Fitting a nanobody to a helical site on EPS8-like protein 3

A surface that mixes exposed hydrocarbon with charged and polar groups poses a double problem: a binder must cover the greasy parts without burying polar atoms that have no partner. Here a nanobody faces such a site, formed mostly by helices, on epidermal growth factor receptor kinase substrate 8-like protein 3 from tetrapods. All structures and effects on binding are computed from predicted models of the interface, not measured.

The target sequence is: APFPGLARALYEFRGRNPQELSVRMGDTLQVLDQRKKWWLVQDSQGEKGYVPSNILEPLGQGPPNLHPNSSPAEVTAWLKDKGFSRVTVRCLGVLTGHQLLQMSPEELRAVCPEEWRRVLFKLSSVRTSLGVRD

The starting nanobody is: QVQLVESGGGLVQPGGSLRLSCAASGFSISRNRVGWYRQAPGKQRELVARFISFGLAIYADSVKGRFTISGDNAKNTVYLQMNSLKPEDTAVYYCNAPSRLSVFSEDEIHYWGQGTQVTVSS

Predicted starting complex, target first:
């Protein structure tokens, strides 16, 4: 069966044997096979190995997630998924997740005056979700 | 220890130009939001410009088209180029860097420079 999805590592994992792939927080991985607690993935250099499934976040199969390590392309995808206007996406989509999450309400209002409250609300939800994962 | 040191203020005639500098130490300007505020006599301190990231800056309406904020990562310095200066631009200009304690917190610490005087007068 096809494995169309990408996943991102939510945490660092150091492989303990040749079957396991070492990954860093924020790495994007191609999912090749799924077992209960372990997924076979491939990194950007073509290296394959098993990684614990509980540290992976599927990217290409479900709604985009926003993370401090999100690239501008991933921020753009998140903004589009949340239904923000083309202007908002263009203005904020140049930012990394870290940069976006650091913006104050006043800065958001200055950049996207029509939608800043909705942006702020969504960012607050993301911060809460990330804090719970600690 | 974060330090912000402003320089470049002075006396200039209306229509003139000045370039303010804010040398930062203790953090990287590429990873932090650095900006300029000003305070005129009898008025509250107001945001003039803020450098959010590469490619995104915010300006007060009163300075749009006249002022430009920029950065030099090699010198860890933020600049404010002020053109077409008006008497209304007379103020003490402060460099500022707000920083969240973490991306999970809404609390901010604000770092301020000492200020540099800009006077626009005939």
């Amino acid at each position: 069966a096809p494995f169309p999805g990408l996943a991102r590592a939510l945490y660092e994992f150091r492989g303990r044997n040749p079957q396991e792939l070492s990954v860093r927080m924020g790495d994007t991985l191609q999912v090749l096979d799924q077992r209960k607690k372990w997924w076979l993935v491939q990194d950007s250099q073509g290296e394959k190995g098993y990684v614990p499934s509980n540290i992976l976040e599927p990217l290409g199969q479900g709604p985009p997630n926003l993370h401090p390590n999100s690239s501008p392309a991933e921020v753009t995808a998140w903004l589009k998924d949340k239904g923000f206007s083309r202007v908002t996406v263009r203005c904020l989509g140049v930012l990394t997740g870290h940069q976006l999450l650091q913006m104050s309400p006043e800065e958001l209002r200055a950049v996207c005056p029509e939608e800043w409250r909705r942006v702020l609300f969504k960012l607050s939800s993301v911060r809460t979700s990330l804090g719970v994962r600690d | 220890q974060v330090q912000l040191v402003e320089s470049g203020g002075g006396l200039v005639q209306p229509g003139g130009s000045l370039r303010l500098s804010c040398a930062a130490s203790g953090f990287s300007i590429s990873r932090n939001r650095v900006g300029w505020y000003r305070q005129a006599p009898g008025k509250q301190r107001e945001l003039v410009a803020r450098f959010i990231s590469f490619g995104l800056a915010i300006y007060a309406d009163s300075v749009k088209g006249r002022f430009t904020i920029s950065g030099d990562n090699a010198k860890n310095t933020v600049y404010l180029q002020m053109n077409s200066l008006k008497p209304e631009d007379t103020a003490v200009y402060y460099c500022n860097a707000p920083s969240r304690l973490s991306v999970f917190s809404e609390d901010e610490i604000h770092y301020w420079g000492q200020g540099t005087q800009v006077t626009v007068s005939s």

Numbering runs sequentially along each chain, not by an antibody scheme. At the start, binder R33 in CDR1 and R50 in CDR2 form salt bridges with target E107. Binder I52, L56 and I58 cover a patch around target L95 and V111, while CDR3 reaches target L101, Q102 and L130. Each design mutates the incumbent, the best nanobody so far, and is compared with it.

The first design changes G to E at position 55, where the CDR2 glycine has no lasting contact. This is predicted to strengthen binding, and the design becomes the incumbent. E55 rests against target V94, and this added packing may outweigh the contacts that binder R33 and R100 give up.

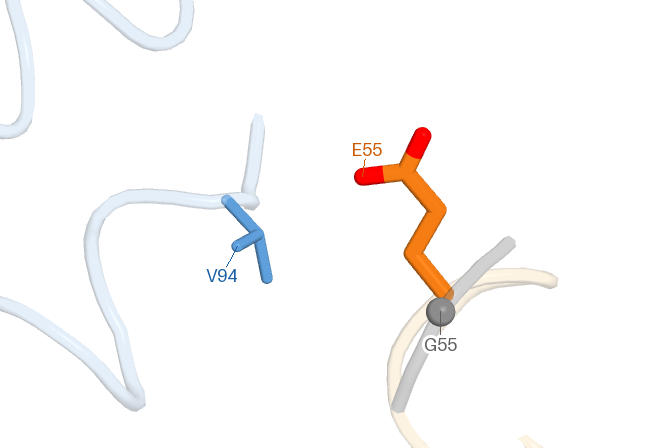
G to E at position 55 beside target V94, with the old residue gray, the new one orange and the target blue. In every panel, a dashed line is a polar contact in that particular model; the text goes by what most predictions agree on, which may be fewer bonds.

The second design combines R to G at position 50, I to V at 52 and E to L at 106. R50 pairs with target E107, I52 touches target L95, M103 and E107, and E106 grazes target R127. Predicted binding is greatly reduced. No reliable pose emerges, but losing a salt bridge and its neighboring packing is a plausible cause.

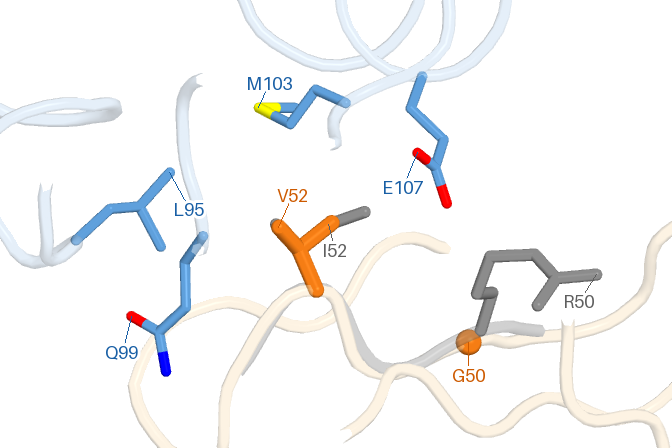
R to G at position 50 and I to V at 52, near target L95, M103 and E107.

Next come E to L at position 55, I to E at 58 and F to R at 104. E55 touches target V94, I58 meets target E107 and A110, and F104 lies on target L130 and D134. The design scores far below the incumbent and cannot be placed with confidence. Among other possibilities, glutamate at 58 may repel target E107.

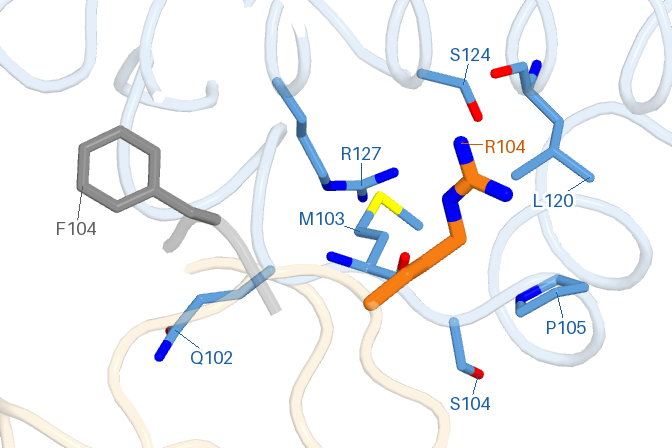
F to R at position 104, laid onto the earlier pose, with target Q102, P105, L120 and R127.

The fourth design makes A to P at position 57, P to V at 98 and E to S at 106. Of these, only E106 reaches the target, brushing its R127. Predicted binding falls sharply, with no trustworthy pose. Contacts do not explain this, though adding one proline and removing another could reshape the loops.

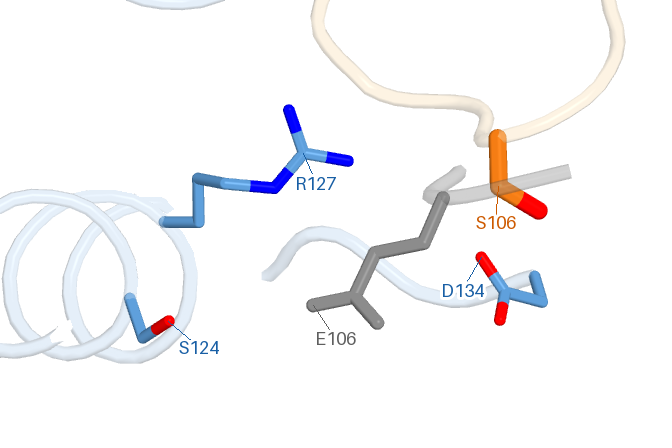
E to S at position 106, with target S124, R127 and D134.

The fifth pairs L to M at position 56 with V to Y at 103. The leucine sits on target L95 and V111, the valine on target P68 and L101. The pair is predicted to weaken binding. M56 trades target L95 for C91, while Y103 adds target Q102 and a hydrogen bond to target H98. Leaving L95 may cost more than the tyrosine supplies.

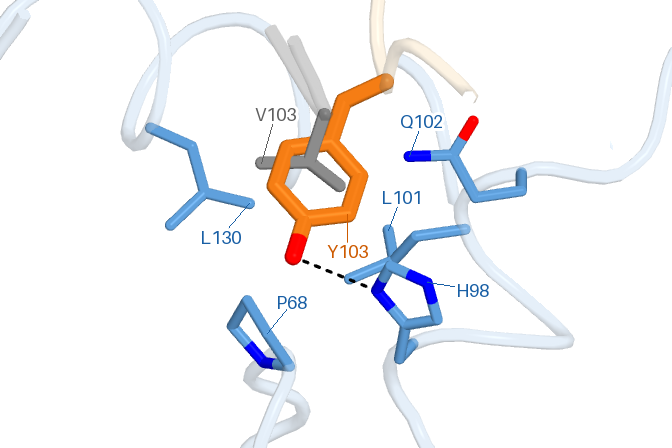
V to Y at position 103, among target P68, H98, L101 and Q102.

The sixth makes L to M at position 56 alone, again replacing the leucine on target L95 and V111. It scores far below the incumbent and has no dependable pose. Methionine is costly in this setting, which suggests that tyrosine softens the loss in the fifth design.

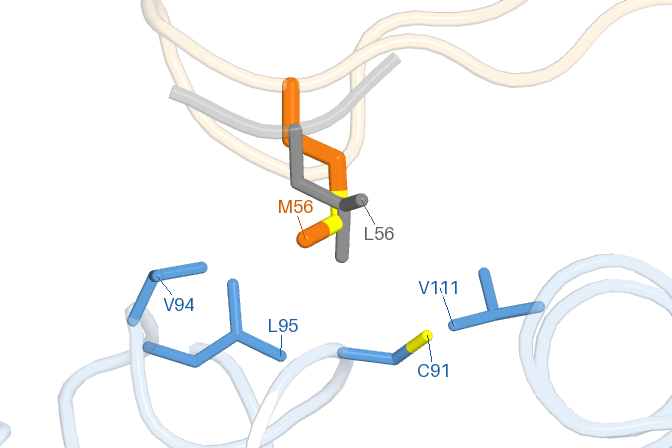
L to M at position 56, near target C91, L95 and V111.

The seventh changes V to I at position 103, which touches target P68 and L101, and E to T at 106, which skims target R127. Predicted binding is essentially unchanged, so the incumbent stays. I103 keeps only target P68 and T106 has no steady partner, hinting that the lost contacts contribute little here.

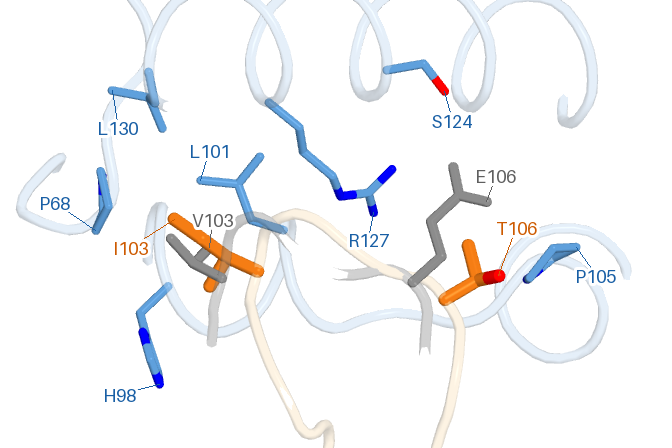
V to I at position 103 and E to T at 106, with target P68, L101 and R127.

The eighth joins V to Y at position 103 with F to V at 104. The old valine contacts target P68 and L101, and the phenylalanine target L130 and D134. Predicted binding is improved, and both mutations join E55 in the new incumbent. Y103 spreads over target P68, H98, L101, Q102 and L130, hydrogen bonding to H98 and, through backbone, to target R127. V104 makes only glancing contact, and binder R31 now also engages target H98. A broad ring with a polar tip seems to suit this mixed surface, and a smaller neighbor may give it room, but neither mutation is isolated.

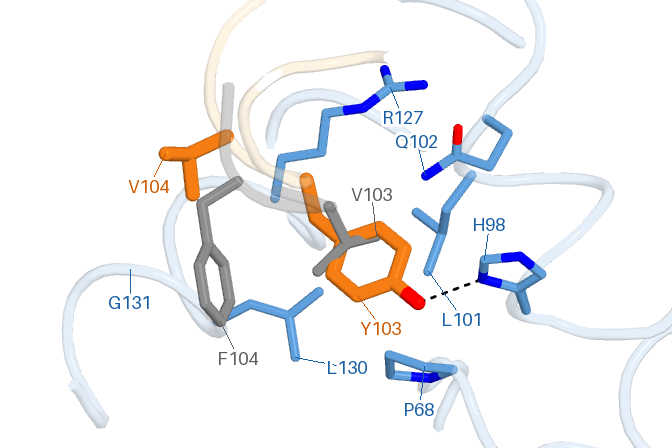
V to Y at position 103 and F to V at 104, with target P68, H98, L101, R127 and L130.

The ninth makes S to Y at position 53, L to V at 56 and E to R at 108. S53 grazes target L95 and Q99, L56 covers target L95 and V111, and E108 brushes target Q102 and S104. These mutations are predicted to weaken binding severely. Without a credible pose, crowding at 53 and shorter reach at 56 remain guesses.

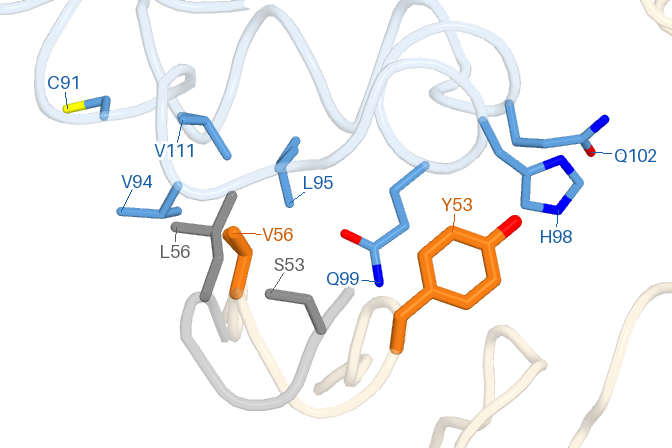
S to Y at position 53 and L to V at 56, near target L95, Q99 and V111.

The tenth changes R to K at position 50, the partner of target E107, and L to M at 56, over target L95 and V111. It scores below the incumbent. Lysine keeps the salt bridge but not the packing, and methionine keeps both of leucine's partners. The cost may lie partly elsewhere, as binder R31 stops resting on target H98 and binder E55 leaves target V94.

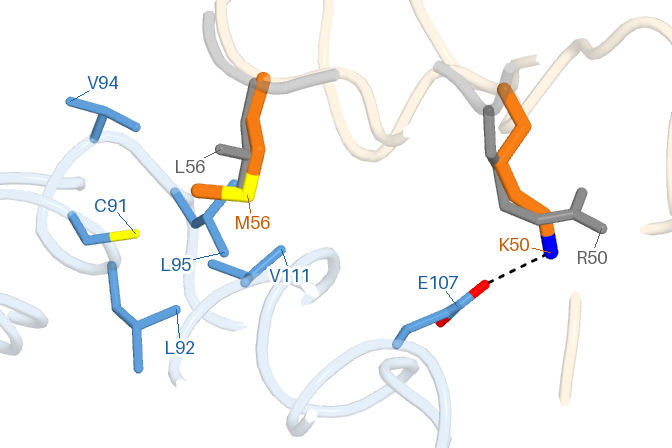
R to K at position 50 and L to M at 56, with target L95, E107 and V111.

The eleventh has L to I at position 56, again over target L95 and V111, and V to M at 104, which lightly touches target R127, L130 and G131. Predicted binding is reduced. I56 adds target V94 and M104 settles on target G131, so the contacts offer no clear explanation.

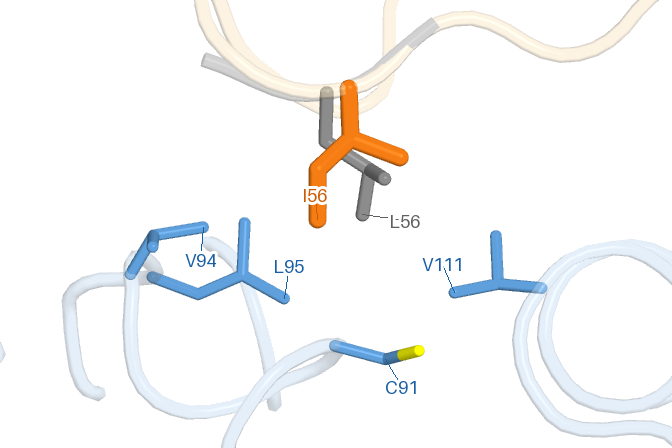
L to I at position 56, beside target V94, L95 and V111.

The twelfth combines L to E at position 56, I to F at 58 and Y to Q at 103. The first two together cover target L95, E107, A110 and V111, and the tyrosine spans the surface around target H98. The result scores far below the incumbent, with its pose unresolved. A charge on the greasy patch and the missing tyrosine ring are both likely liabilities.

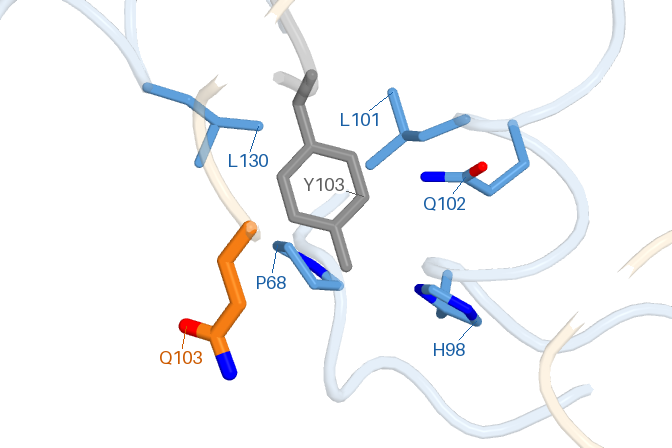
Y to Q at position 103, laid onto the earlier pose, with target P68, H98, L101 and L130.

The thirteenth makes L to M at position 56 alone in the present incumbent, where leucine still lies on target L95 and V111. Predicted binding drops steeply. M56 holds only target L95, binder E55 loses target V94, and binder I58 loses target V111, suggesting that CDR2 sits less snugly.

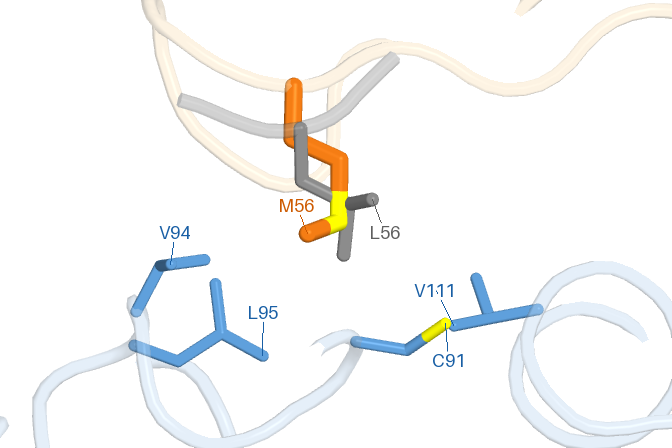
L to M at position 56, with target V94, L95 and V111.

The fourteenth changes E to G at position 55, on target V94, and Y to I at 103, the hydrogen bond partner of target H98. Binding is predicted to be much weaker. Glycine scarcely reaches V94, isoleucine retains only target P68 and L101, and binder R31 lets go of H98. Both losses may matter, and their shares cannot be separated.

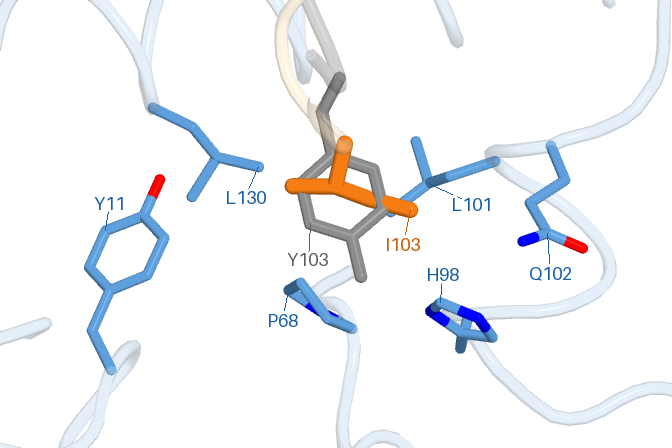
Y to I at position 103, among target P68, H98, L101 and L130.

The fifteenth makes R to S at position 50, which pairs with target E107, and S to G at 53, which skims target L95 and Q99. It scores below the incumbent. Serine hydrogen bonds to E107, and the pose shifts, bringing binder N32 to target H98 and Q102. These neutral bonds apparently do not replace the salt bridge and other lost contacts.

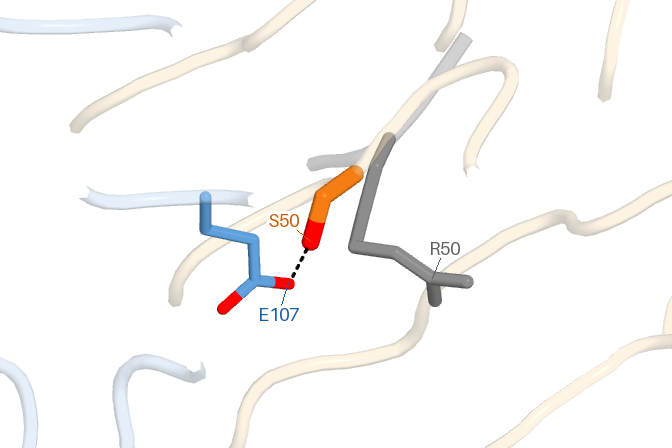
R to S at position 50, opposite target E107.

The sixteenth pairs L to M at position 56, on target L95 and V111, with V to K at 104, loosely beside target R127, L130 and G131. Predicted binding is reduced. M56 keeps leucine's partners and K104 meets target G131, but binder E55 and I58 again slip off target V94 and V111, a possible source of the loss.

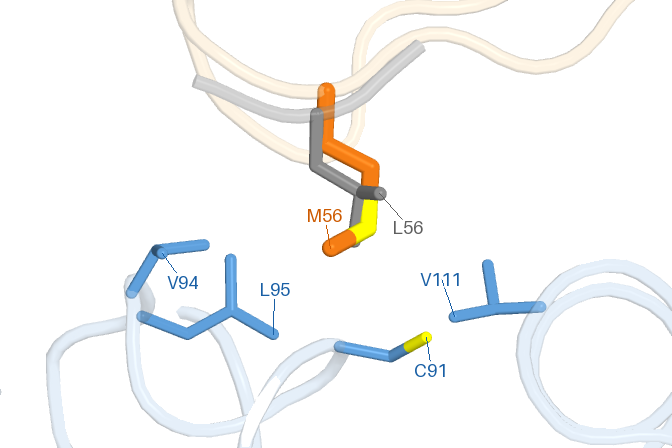
L to M at position 56, beside target C91, V94, L95 and V111.

The seventeenth combines R to K at position 50, L to M at 56 and A to Q at 57. R50 pairs with target E107, L56 covers target L95 and V111, and A57 has no steady contact. The design scores above the incumbent and replaces it. K50 both lies against E107 and forms the salt bridge, while M56 nestles among target C91, L92, L95, M103 and V111 as binder I52 leaves L95. Only Q57 distinguishes this from the tenth design, so it makes the difference in this setting. It has no steady target contact itself and may act by repositioning the loop.

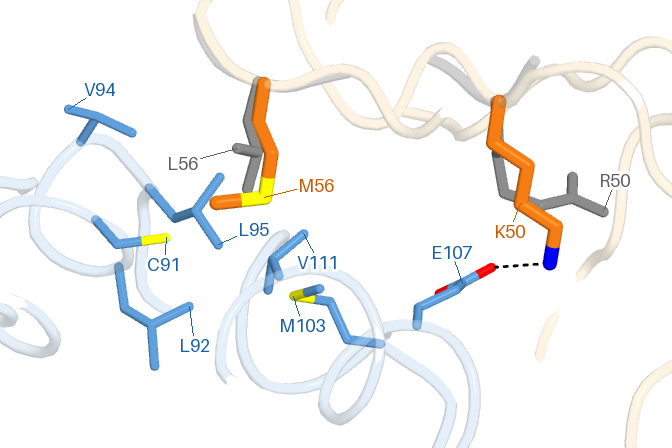
R to K at position 50 and L to M at 56, with target C91, L92, L95, M103, E107 and V111.

This design is the best overall, carrying K50, E55, M56, Q57, Y103 and V104. Its predicted binding is far better than that of the start, although the modelled interface is only moderately confident.

Its sequence is: QVQLVESGGGLVQPGGSLRLSCAASGFSISRNRVGWYRQAPGKQRELVAKFISFEMQIYADSVKGRFTISGDNAKNTVYLQMNSLKPEDTAVYYCNAPSRLSYVSEDEIHYWGQGTQVTVSS

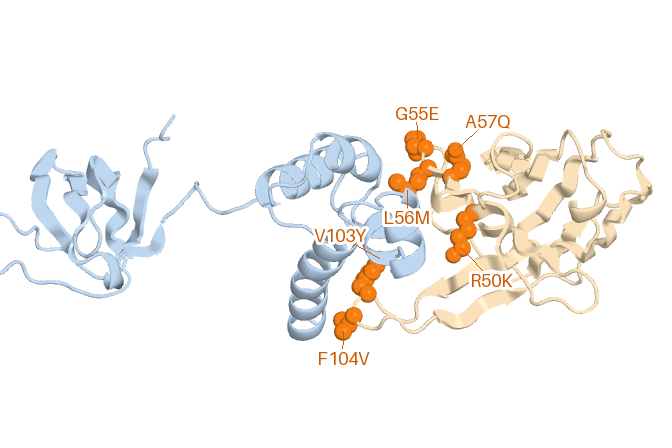
The final complex, with the target pale blue, the binder pale orange and side chains that differ from the start as orange spheres.

The predictions favor a binder that meets target E107 with positive side chains at 33 and 50, and covers the patch around target L95 and V111 with aliphatic residues at 56 and 58, flanked by I52 and by glutamate rather than glycine at 55. Position 56 suits leucine, with methionine coming out ahead only alongside K50 and Q57. In CDR3 they favor tyrosine at 103, with a small valine beside it, to span target P68, H98, L101 and L130, while binder R31 also holds H98 and binder R100 rests on target Q102. They disfavor designs that remove the charge at 50, put acids at 56 or 58, give up the tyrosine or alter loop prolines, though each of these warnings comes from mutations made in combination.